Student: What is the target, and where is its site?

Tutor: It is a TfoX/Sxy family protein from Alphaproteobacteria, possibly just one domain. The site spans helices and nearby loops, mixing charged and hydrophobic side chains.

Student: The target sequence is: MTRIRDLLNLGPVMENRLAEVDITTAEQLARVGVVEAYARLKFAFGAAITLNALYAMEAAIEGLDWRELPDERKRELREAASATSLAGATTARSEPKA

The starting nanobody, numbered sequentially along its chain, is: QVQLVESGGGSVQAGGSLRLSCVASGDISSISHMGWFRQAPGKEREGVAALNTKTGSSYYADSVKGRFTVSLDNAKNTVYLQMNSLKPEDTALYYCAALVIDPDTEYGGIDSHYWGQGTQVTVSA

The predicted pose of the binder on its target:
């Protein structure tokens, strides 16, 4: 099992934050997915979590420096994160994934 | 499934106080965090305060720190937001939210966020 702090782009601060939302290993982060991880972090920590955290986690999973993540991938991540935020209405949130 | 029911919104003069309540029901054993978000006209929804239901640790947006307090009554599965020293900038639709983390679900995290219907808070100058 690979510790979060051992990934590129991520360190002890991000490791502690991810642990707060029950993500403690790189394998868990990959399994949960970075969009969901970002949504959990935004829930728990608010404005301290920026889109750079989303990009950093995705790049870390791919083994890249987050600044090297292509702009089109960043846009895809932003759109996915925004869709999760929009799905926040009560009781009707059992939509199947496409 | 988790159901969230908010109450306590209303209108108040600047400097006043309000207390929001949110009762959780359903599969509440899976709730890891509860908290409050708000959305003002023309703005994106933003986190206001959140609380880890297991440890009691809390988070606050910088704009409300020192004025708002989030708390949990475990016996009632109710999260509160005490809002003091209210400002016109606090005017928004306030949503109760729950983060559900289920380590055993084969769909892990698909419907990990649950929301109430929102309660309006209006702060007059």
């Amino acid at each position: 099992m690979t510790r979060i702090r051992d990934l590129l782009n991520l360190g002890p601060v991000m490791e502690n934050r991810l642990a707060e939302v029950d993500i403690t290993t790189a394998e868990q982060l990959a399994r949960v997915g970075v969009v969901e991880a970002y949504a959990r972090l935004k829930f728990a920590f608010g404005a301290a979590i920026t889109l750079n955290a989303l990009y950093a986690m995705e790049a870390a999973i791919e083994g890249l420096d987050w600044r090297e993540l292509p702009d089109e991938r960043k846009r895809e991540l932003r759109e996915a994160a925004s869709a999760t935020s929009l799905a926040g209405a009560t009781t009707a949130r059992s939509e199947p994934k496409a | 499934q988790v159901q969230l029911v908010e109450s306590g919104g209303g209108s108040v003069q600047a400097g006043g106080s309000l207390r929001l309540s949110c009762v959780a029901s359903g599969d509440i054993s899976s709730i890891s965090h509860m908290g409050w978000f708000r959305q003002a006209p023309g703005k994106e929804r933003e986190g206001v305060a959140a609380l880890n239901t297991k440890t009691g640790s809390s988070y606050y947006a910088d704009s409300v720190k020192g004025r708002f307090t989030v708390s949990l009554d475990n016996a009632k599965n109710t999260v509160y937001l005490q809002m003091n020293s209210l400002k016109p900038e606090d005017t928004a639709l306030y949503y109760c939210a729950a983060l559900v983390i289920d380590p055993d679900t084969e769909y892990g995290g698909i419907d990990s966020h649950y929301w109430g219907q929102g309660t309006q808070v209006t702060v007059s100058a």

How are its variants judged?

Tutor: Every structure and outcome here is computed, with nothing measured in a lab. Each candidate is compared with the template, the best design so far.

Student: What does leucine in place of the binder's Asn52, in CDR2, do?

Tutor: The starting nanobody has no reliable placement on the target, so Asn52 has no known partners. Leucine is predicted to diminish binding, and the placement stays uncertain.

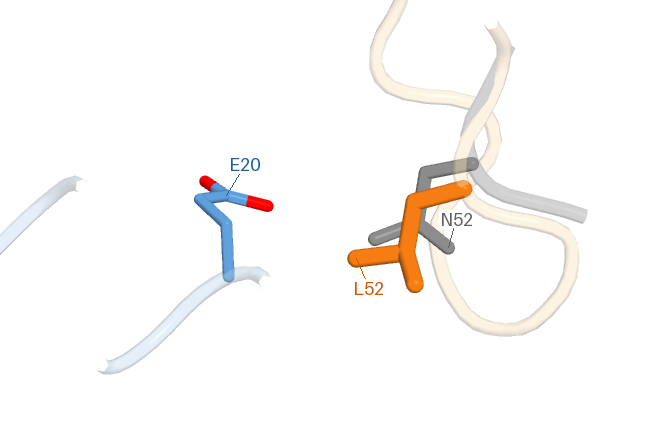
Leucine in place of Asn52 near target Glu20, with the old side chain gray, the new one orange and target residues blue. Here and below, any dashes link polar atoms that lie close in one sampled model; the text counts only contacts that most of the models share.

Student: And isoleucine in place of Asp111, in CDR3?

Tutor: The aspartate's contacts are likewise unknown. The modelled interaction gets weaker, and trading charge for a hydrophobic group yields no dependable pose.

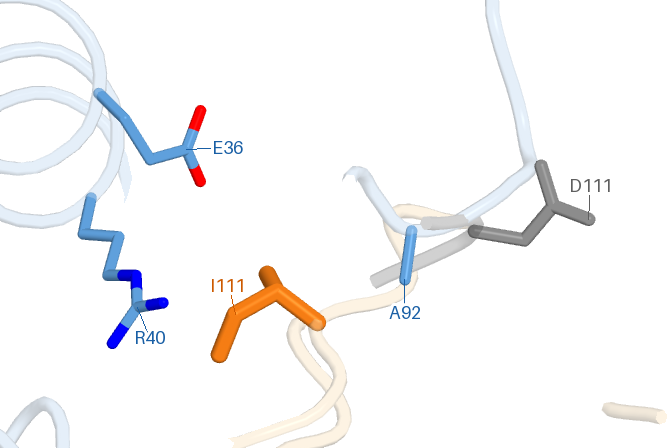
Isoleucine in place of Asp111, with target Glu36, Arg40 and Ala92.

Student: What about valine in place of Ala97, at the base of CDR3?

Tutor: Ala97 has no assignable partner. The predicted effect is negative. Valine is bulkier, but with the complex unresolved, crowding is only a guess.

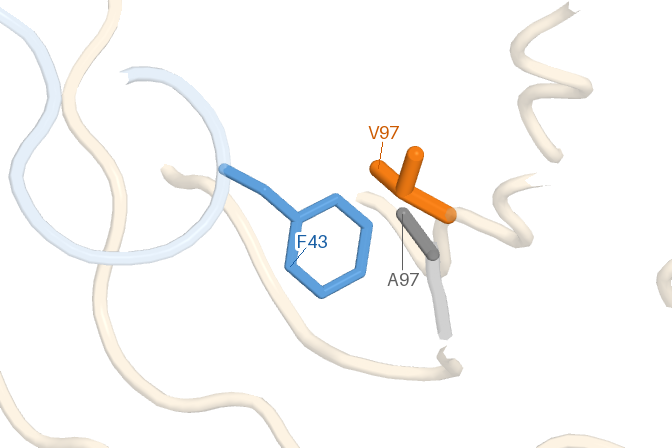
Valine in place of Ala97, with target Phe43.

Student: How does threonine in place of Asn52 fare?

Tutor: From the same unplaced asparagine, the modelled interaction weakens. Threonine is polar where leucine is not, yet neither settles the binder.

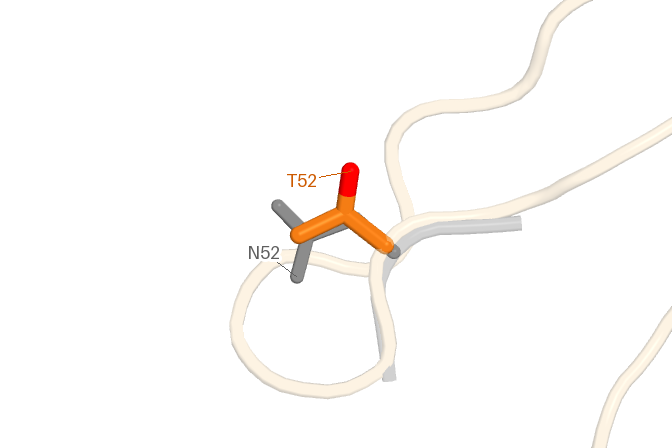
Threonine in place of Asn52, with no target residue close enough to show.

Student: Suppose serine in place of Asn52 comes with arginine in place of Asp111?

Tutor: Neither original residue has defined contacts. The pair is predicted to diminish binding. The pose remains unclear, and neither substitution can be blamed alone.

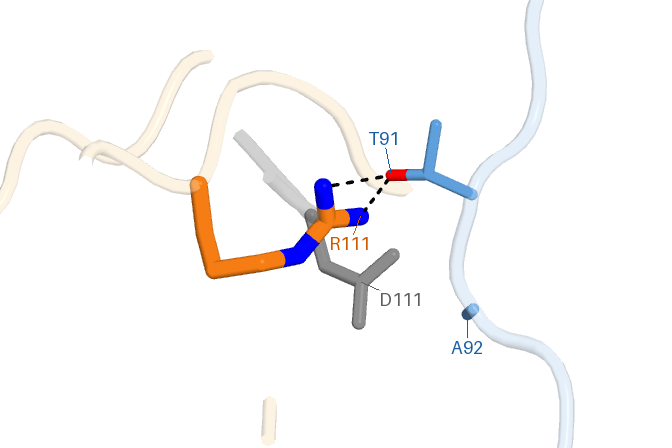
Arginine in place of Asp111, with target Thr91 and Ala92.

Student: And arginine in place of Gly35, in CDR1?

Tutor: What the glycine touches is unknown. The predicted effect is negative. A long, charged side chain may be hard to accommodate here, though no trustworthy pose shows that.

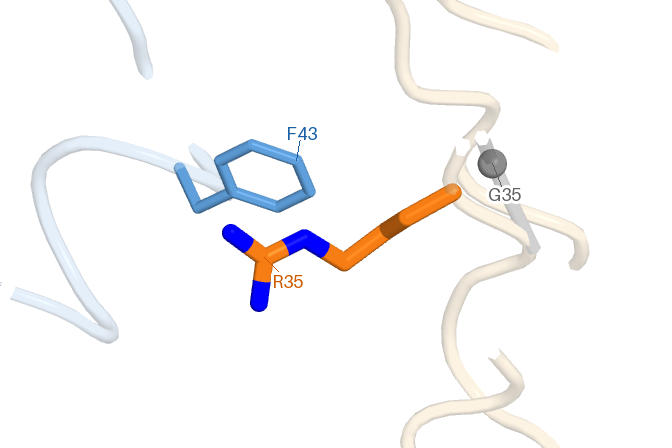
Arginine in place of Gly35, with target Phe43.

Student: What of lysine in place of His33, also in CDR1?

Tutor: His33 has no established partner either. The modelled interaction gets weaker, and with the binder still unplaced, contacts cannot say why.

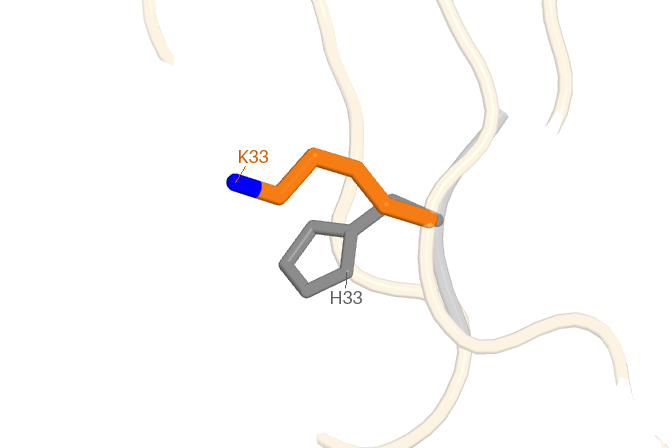
Lysine in place of His33, with no target residue close enough to show.

Student: What happens with valine in place of His113, in CDR3?

Tutor: The histidine's contacts are undefined. Valine is predicted to boost binding greatly, and this candidate becomes the template. A credible pose emerges, with Val113 resting against the target's Phe43. A compact hydrophobic side chain probably suits that aromatic ring better than a polar imidazole.

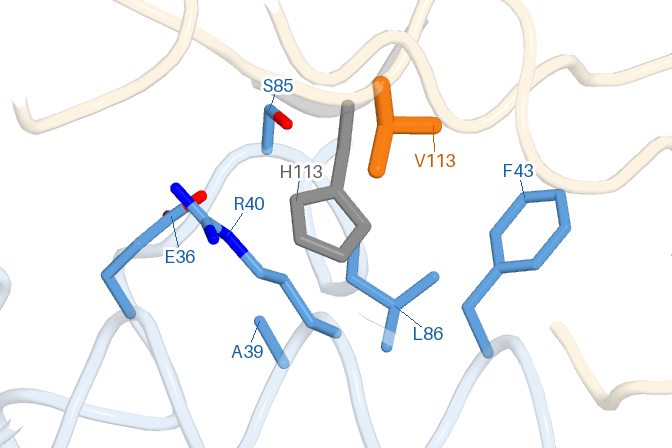
Valine in place of His113, with target Glu36, Ala39, Arg40, Phe43, Ser85 and Leu86.

Student: How about tryptophan in place of His33, together with threonine in place of Asp111?

Tutor: In the template, His33 hydrogen-bonds to the target's Glu20 and lies against Glu20, Phe43 and Ala44, while Asp111 hydrogen-bonds to the target's Ser85. The modelled interaction gets stronger, so both substitutions are kept.

The pose shifts. Trp33 touches the same three residues and bonds to Glu20's backbone. Thr111 touches the target's Glu36, bonds to it through side chain and backbone, and also bonds to target Arg40. The binder's Ala50, Tyr59 and Trp115 gain contacts with Ala44, Glu20 and Thr90 respectively, while its Phe37 leaves Leu86 and its Ser112 loses a bond to Glu36. A broader ring and less negative charge near Glu36 could both help, but their shares cannot be separated.

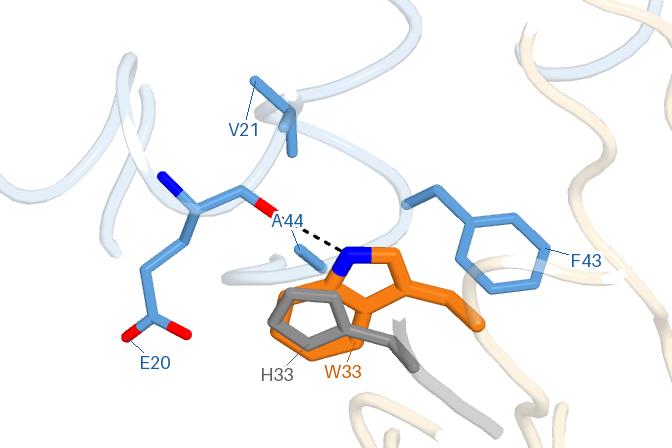
Tryptophan in place of His33, with target Glu20, Val21, Phe43 and Ala44.

Student: And serine in place of Thr111?

Tutor: The threonine sits against Glu36 and bonds to both it and Arg40. The predicted effect is positive, making this the template. The pose moves, and Ser111 keeps both hydrogen bonds to Glu36 but loses the packing and the Arg40 bond, while Trp115 leaves Thr90. Fewer contacts do not explain a gain; perhaps the hydroxyl fits more easily without threonine's methyl group.

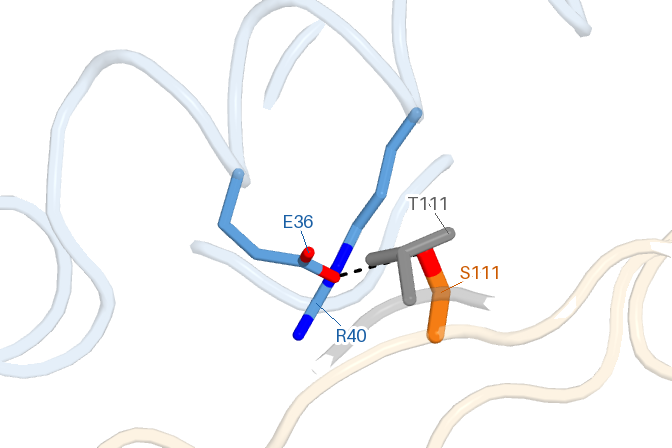
Serine in place of Thr111, with target Glu36 and Arg40.

Student: What does proline in place of Thr105, in CDR3, do?

Tutor: Thr105 only grazes the target's Arg31. Predicted binding is about the same, and the template stays. Proline makes no lasting contact, suggesting that the threonine contributes little in this pose.

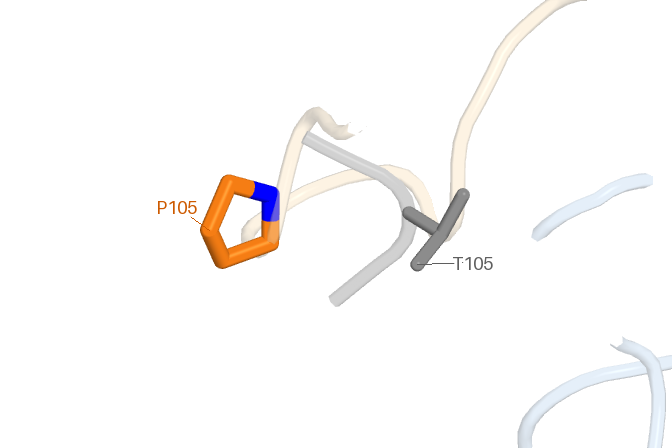
Proline in place of Thr105, with no target residue close enough to show.

Student: What about isoleucine in place of Ser57, in CDR2, with asparagine in place of Gly108, in CDR3?

Tutor: Ser57 brushes the target's Glu20, and Gly108 its Arg31 and Val32. Together the substitutions are predicted to diminish binding, so neither is kept. Ile57 has no stable partner, and Asn108 still only skims the same two residues. Losing glycine's flexibility might matter, but these faint contacts identify no cause.

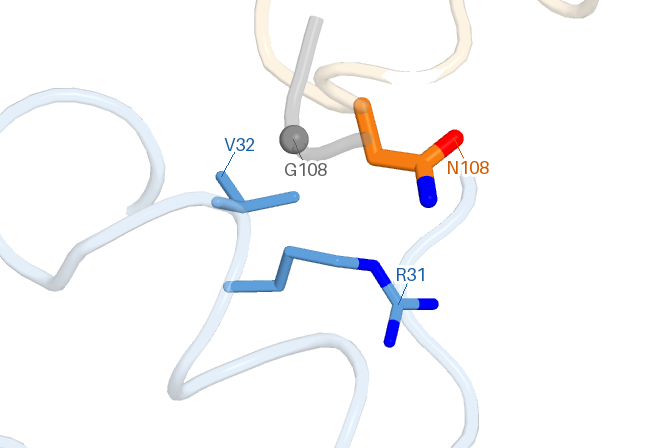
Asparagine in place of Gly108, with target Arg31 and Val32.

Student: And aspartate in place of Glu106, in CDR3?

Tutor: Glu106 bonds to Arg31 through its backbone. The predicted effect is neutral, leaving the template as it is. The pose shifts and the shorter Asp106 holds no consistent contact, so that bond seems dispensable or is offset by the movement.

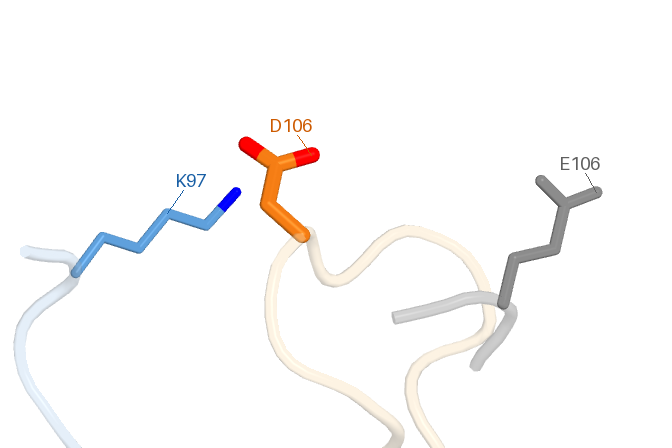
Aspartate in place of Glu106, with target Lys97.

Student: How does serine in place of Gly109, in the same loop, fare?

Tutor: Gly109 makes a backbone hydrogen bond to Arg40. The modelled interaction gets stronger, and serine joins the template. It retains that bond and adds another to Arg40 through its side chain. The binder's Asp104 now meets the target's Gln28 and forms a salt bridge with Arg31, which also bonds to Thr105's backbone. The added hydroxyl may steady the loop and position these neighbours.

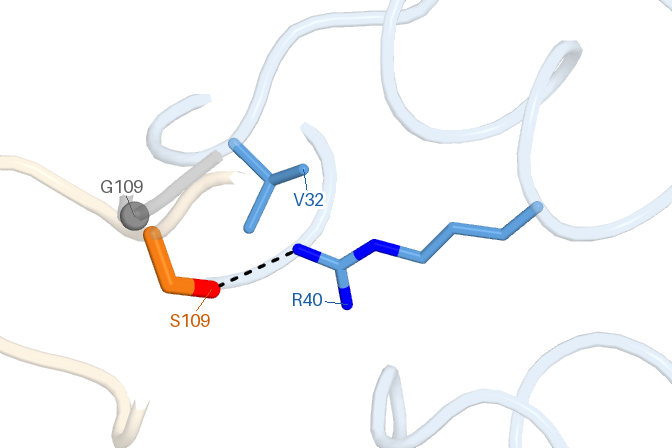
Serine in place of Gly109, with target Val32 and Arg40.

Student: What about lysine in place of Ile101, in CDR3?

Tutor: Ile101 nestles against the target's Val21, Asp22 and Arg40. Lysine is predicted to diminish binding sharply and is dropped. It forms a salt bridge with Asp22, but the packing disappears and the pose shifts. Although Ser111 gains a bond to Arg40, Asp104 and Thr105 lose their contacts with Gln28 and Arg31. The charge pair apparently cannot replace a snug hydrophobic fit, and nearby Arg40 may repel the lysine.

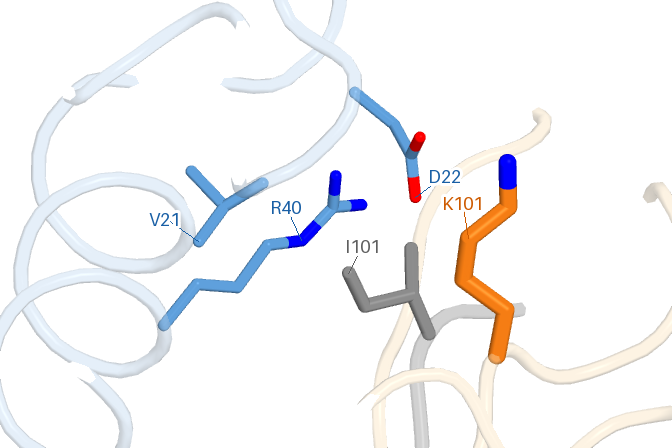
Lysine in place of Ile101, with target Val21, Asp22 and Arg40.

Student: And arginine in place of Ser111?

Tutor: The serine holds Glu36 through both backbone and side chain. The predicted effect is strongly negative, so serine stays. Arg111 lies against Glu36 and forms a salt bridge, but the original hydrogen bonds go. The binder also loses Leu99's packing against Arg40, Ser109's backbone bond to Arg40 and Thr105's to Arg31. Its bulk and charge probably disturb the loop around Arg40.

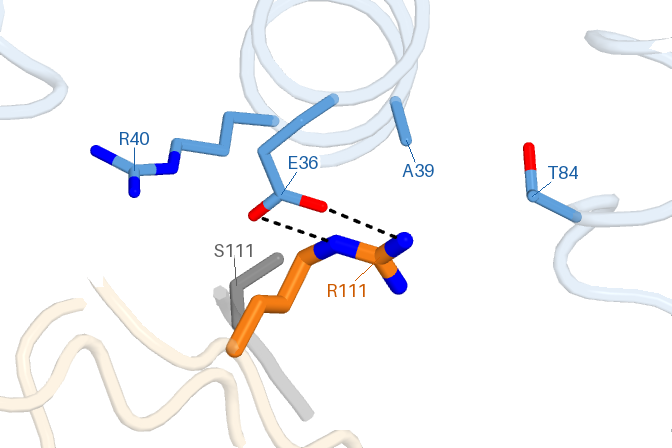
Arginine in place of Ser111, with target Glu36, Ala39, Arg40 and Thr84.

Student: What does glutamate in place of Lys54, in CDR2, do?

Tutor: Lys54 has no persistent target contact. The modelled interaction is essentially unchanged, and the template is retained. Glutamate finds no partner either, which is probably why reversing the charge matters so little.

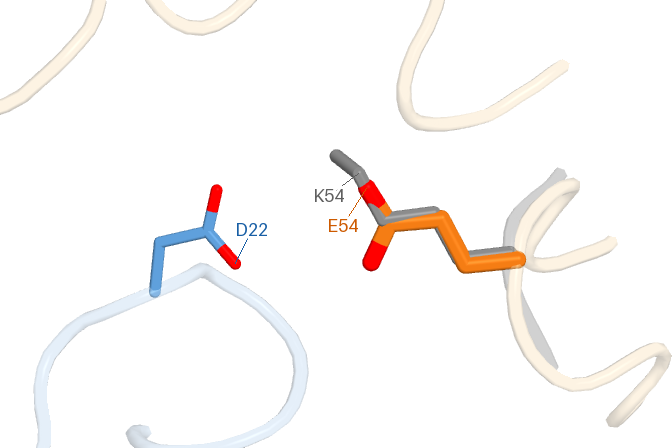
Glutamate in place of Lys54, with target Asp22.

Student: Which design is best overall?

Tutor: The one carrying Trp33, Ser109, Ser111 and Val113. It has a confidently modelled interface and is predicted to bind far better than the start.

Its sequence is: QVQLVESGGGSVQAGGSLRLSCVASGDISSISWMGWFRQAPGKEREGVAALNTKTGSSYYADSVKGRFTVSLDNAKNTVYLQMNSLKPEDTALYYCAALVIDPDTEYGSISSVYWGQGTQVTVSA

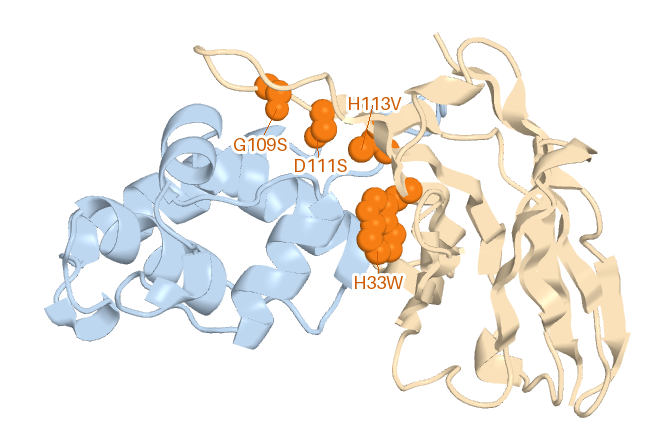
The whole final complex, with the target pale blue, the binder pale orange and side chains that differ from the start as orange spheres.

Student: So what does this target want from a binder?

Tutor: The predictions favor hydrophobic cover for the target's Phe43, supplied by the binder's Val113, Trp33, Phe37, Ala97 and Leu99. Compact valine at 113 gives the large predicted gain. Tryptophan at 33 also reaches Ala44 and Phe45, though its benefit is never isolated. Position 101 suits a hydrophobic side chain such as isoleucine against Val21, Asp22 and Arg40.

Around that patch, they favor well-placed polar groups: small hydroxyls at 109 and 111 for the target's Arg40 and Glu36, the binder's Asn52 and Tyr59 for Glu20, and its Asp104 for Arg31. Binder positions 54, 105 and 106 tolerate the substitutions tried, though Thr105 is tested before its backbone bond forms.

They disfavor replacing Asn52, enlarging Gly35 or Ala97, and lysine at 33, although that evidence comes from uncertain poses. Most clearly, they argue against long, positive side chains at 101 and 111, where a new salt bridge comes at the cost of established packing and hydrogen bonds.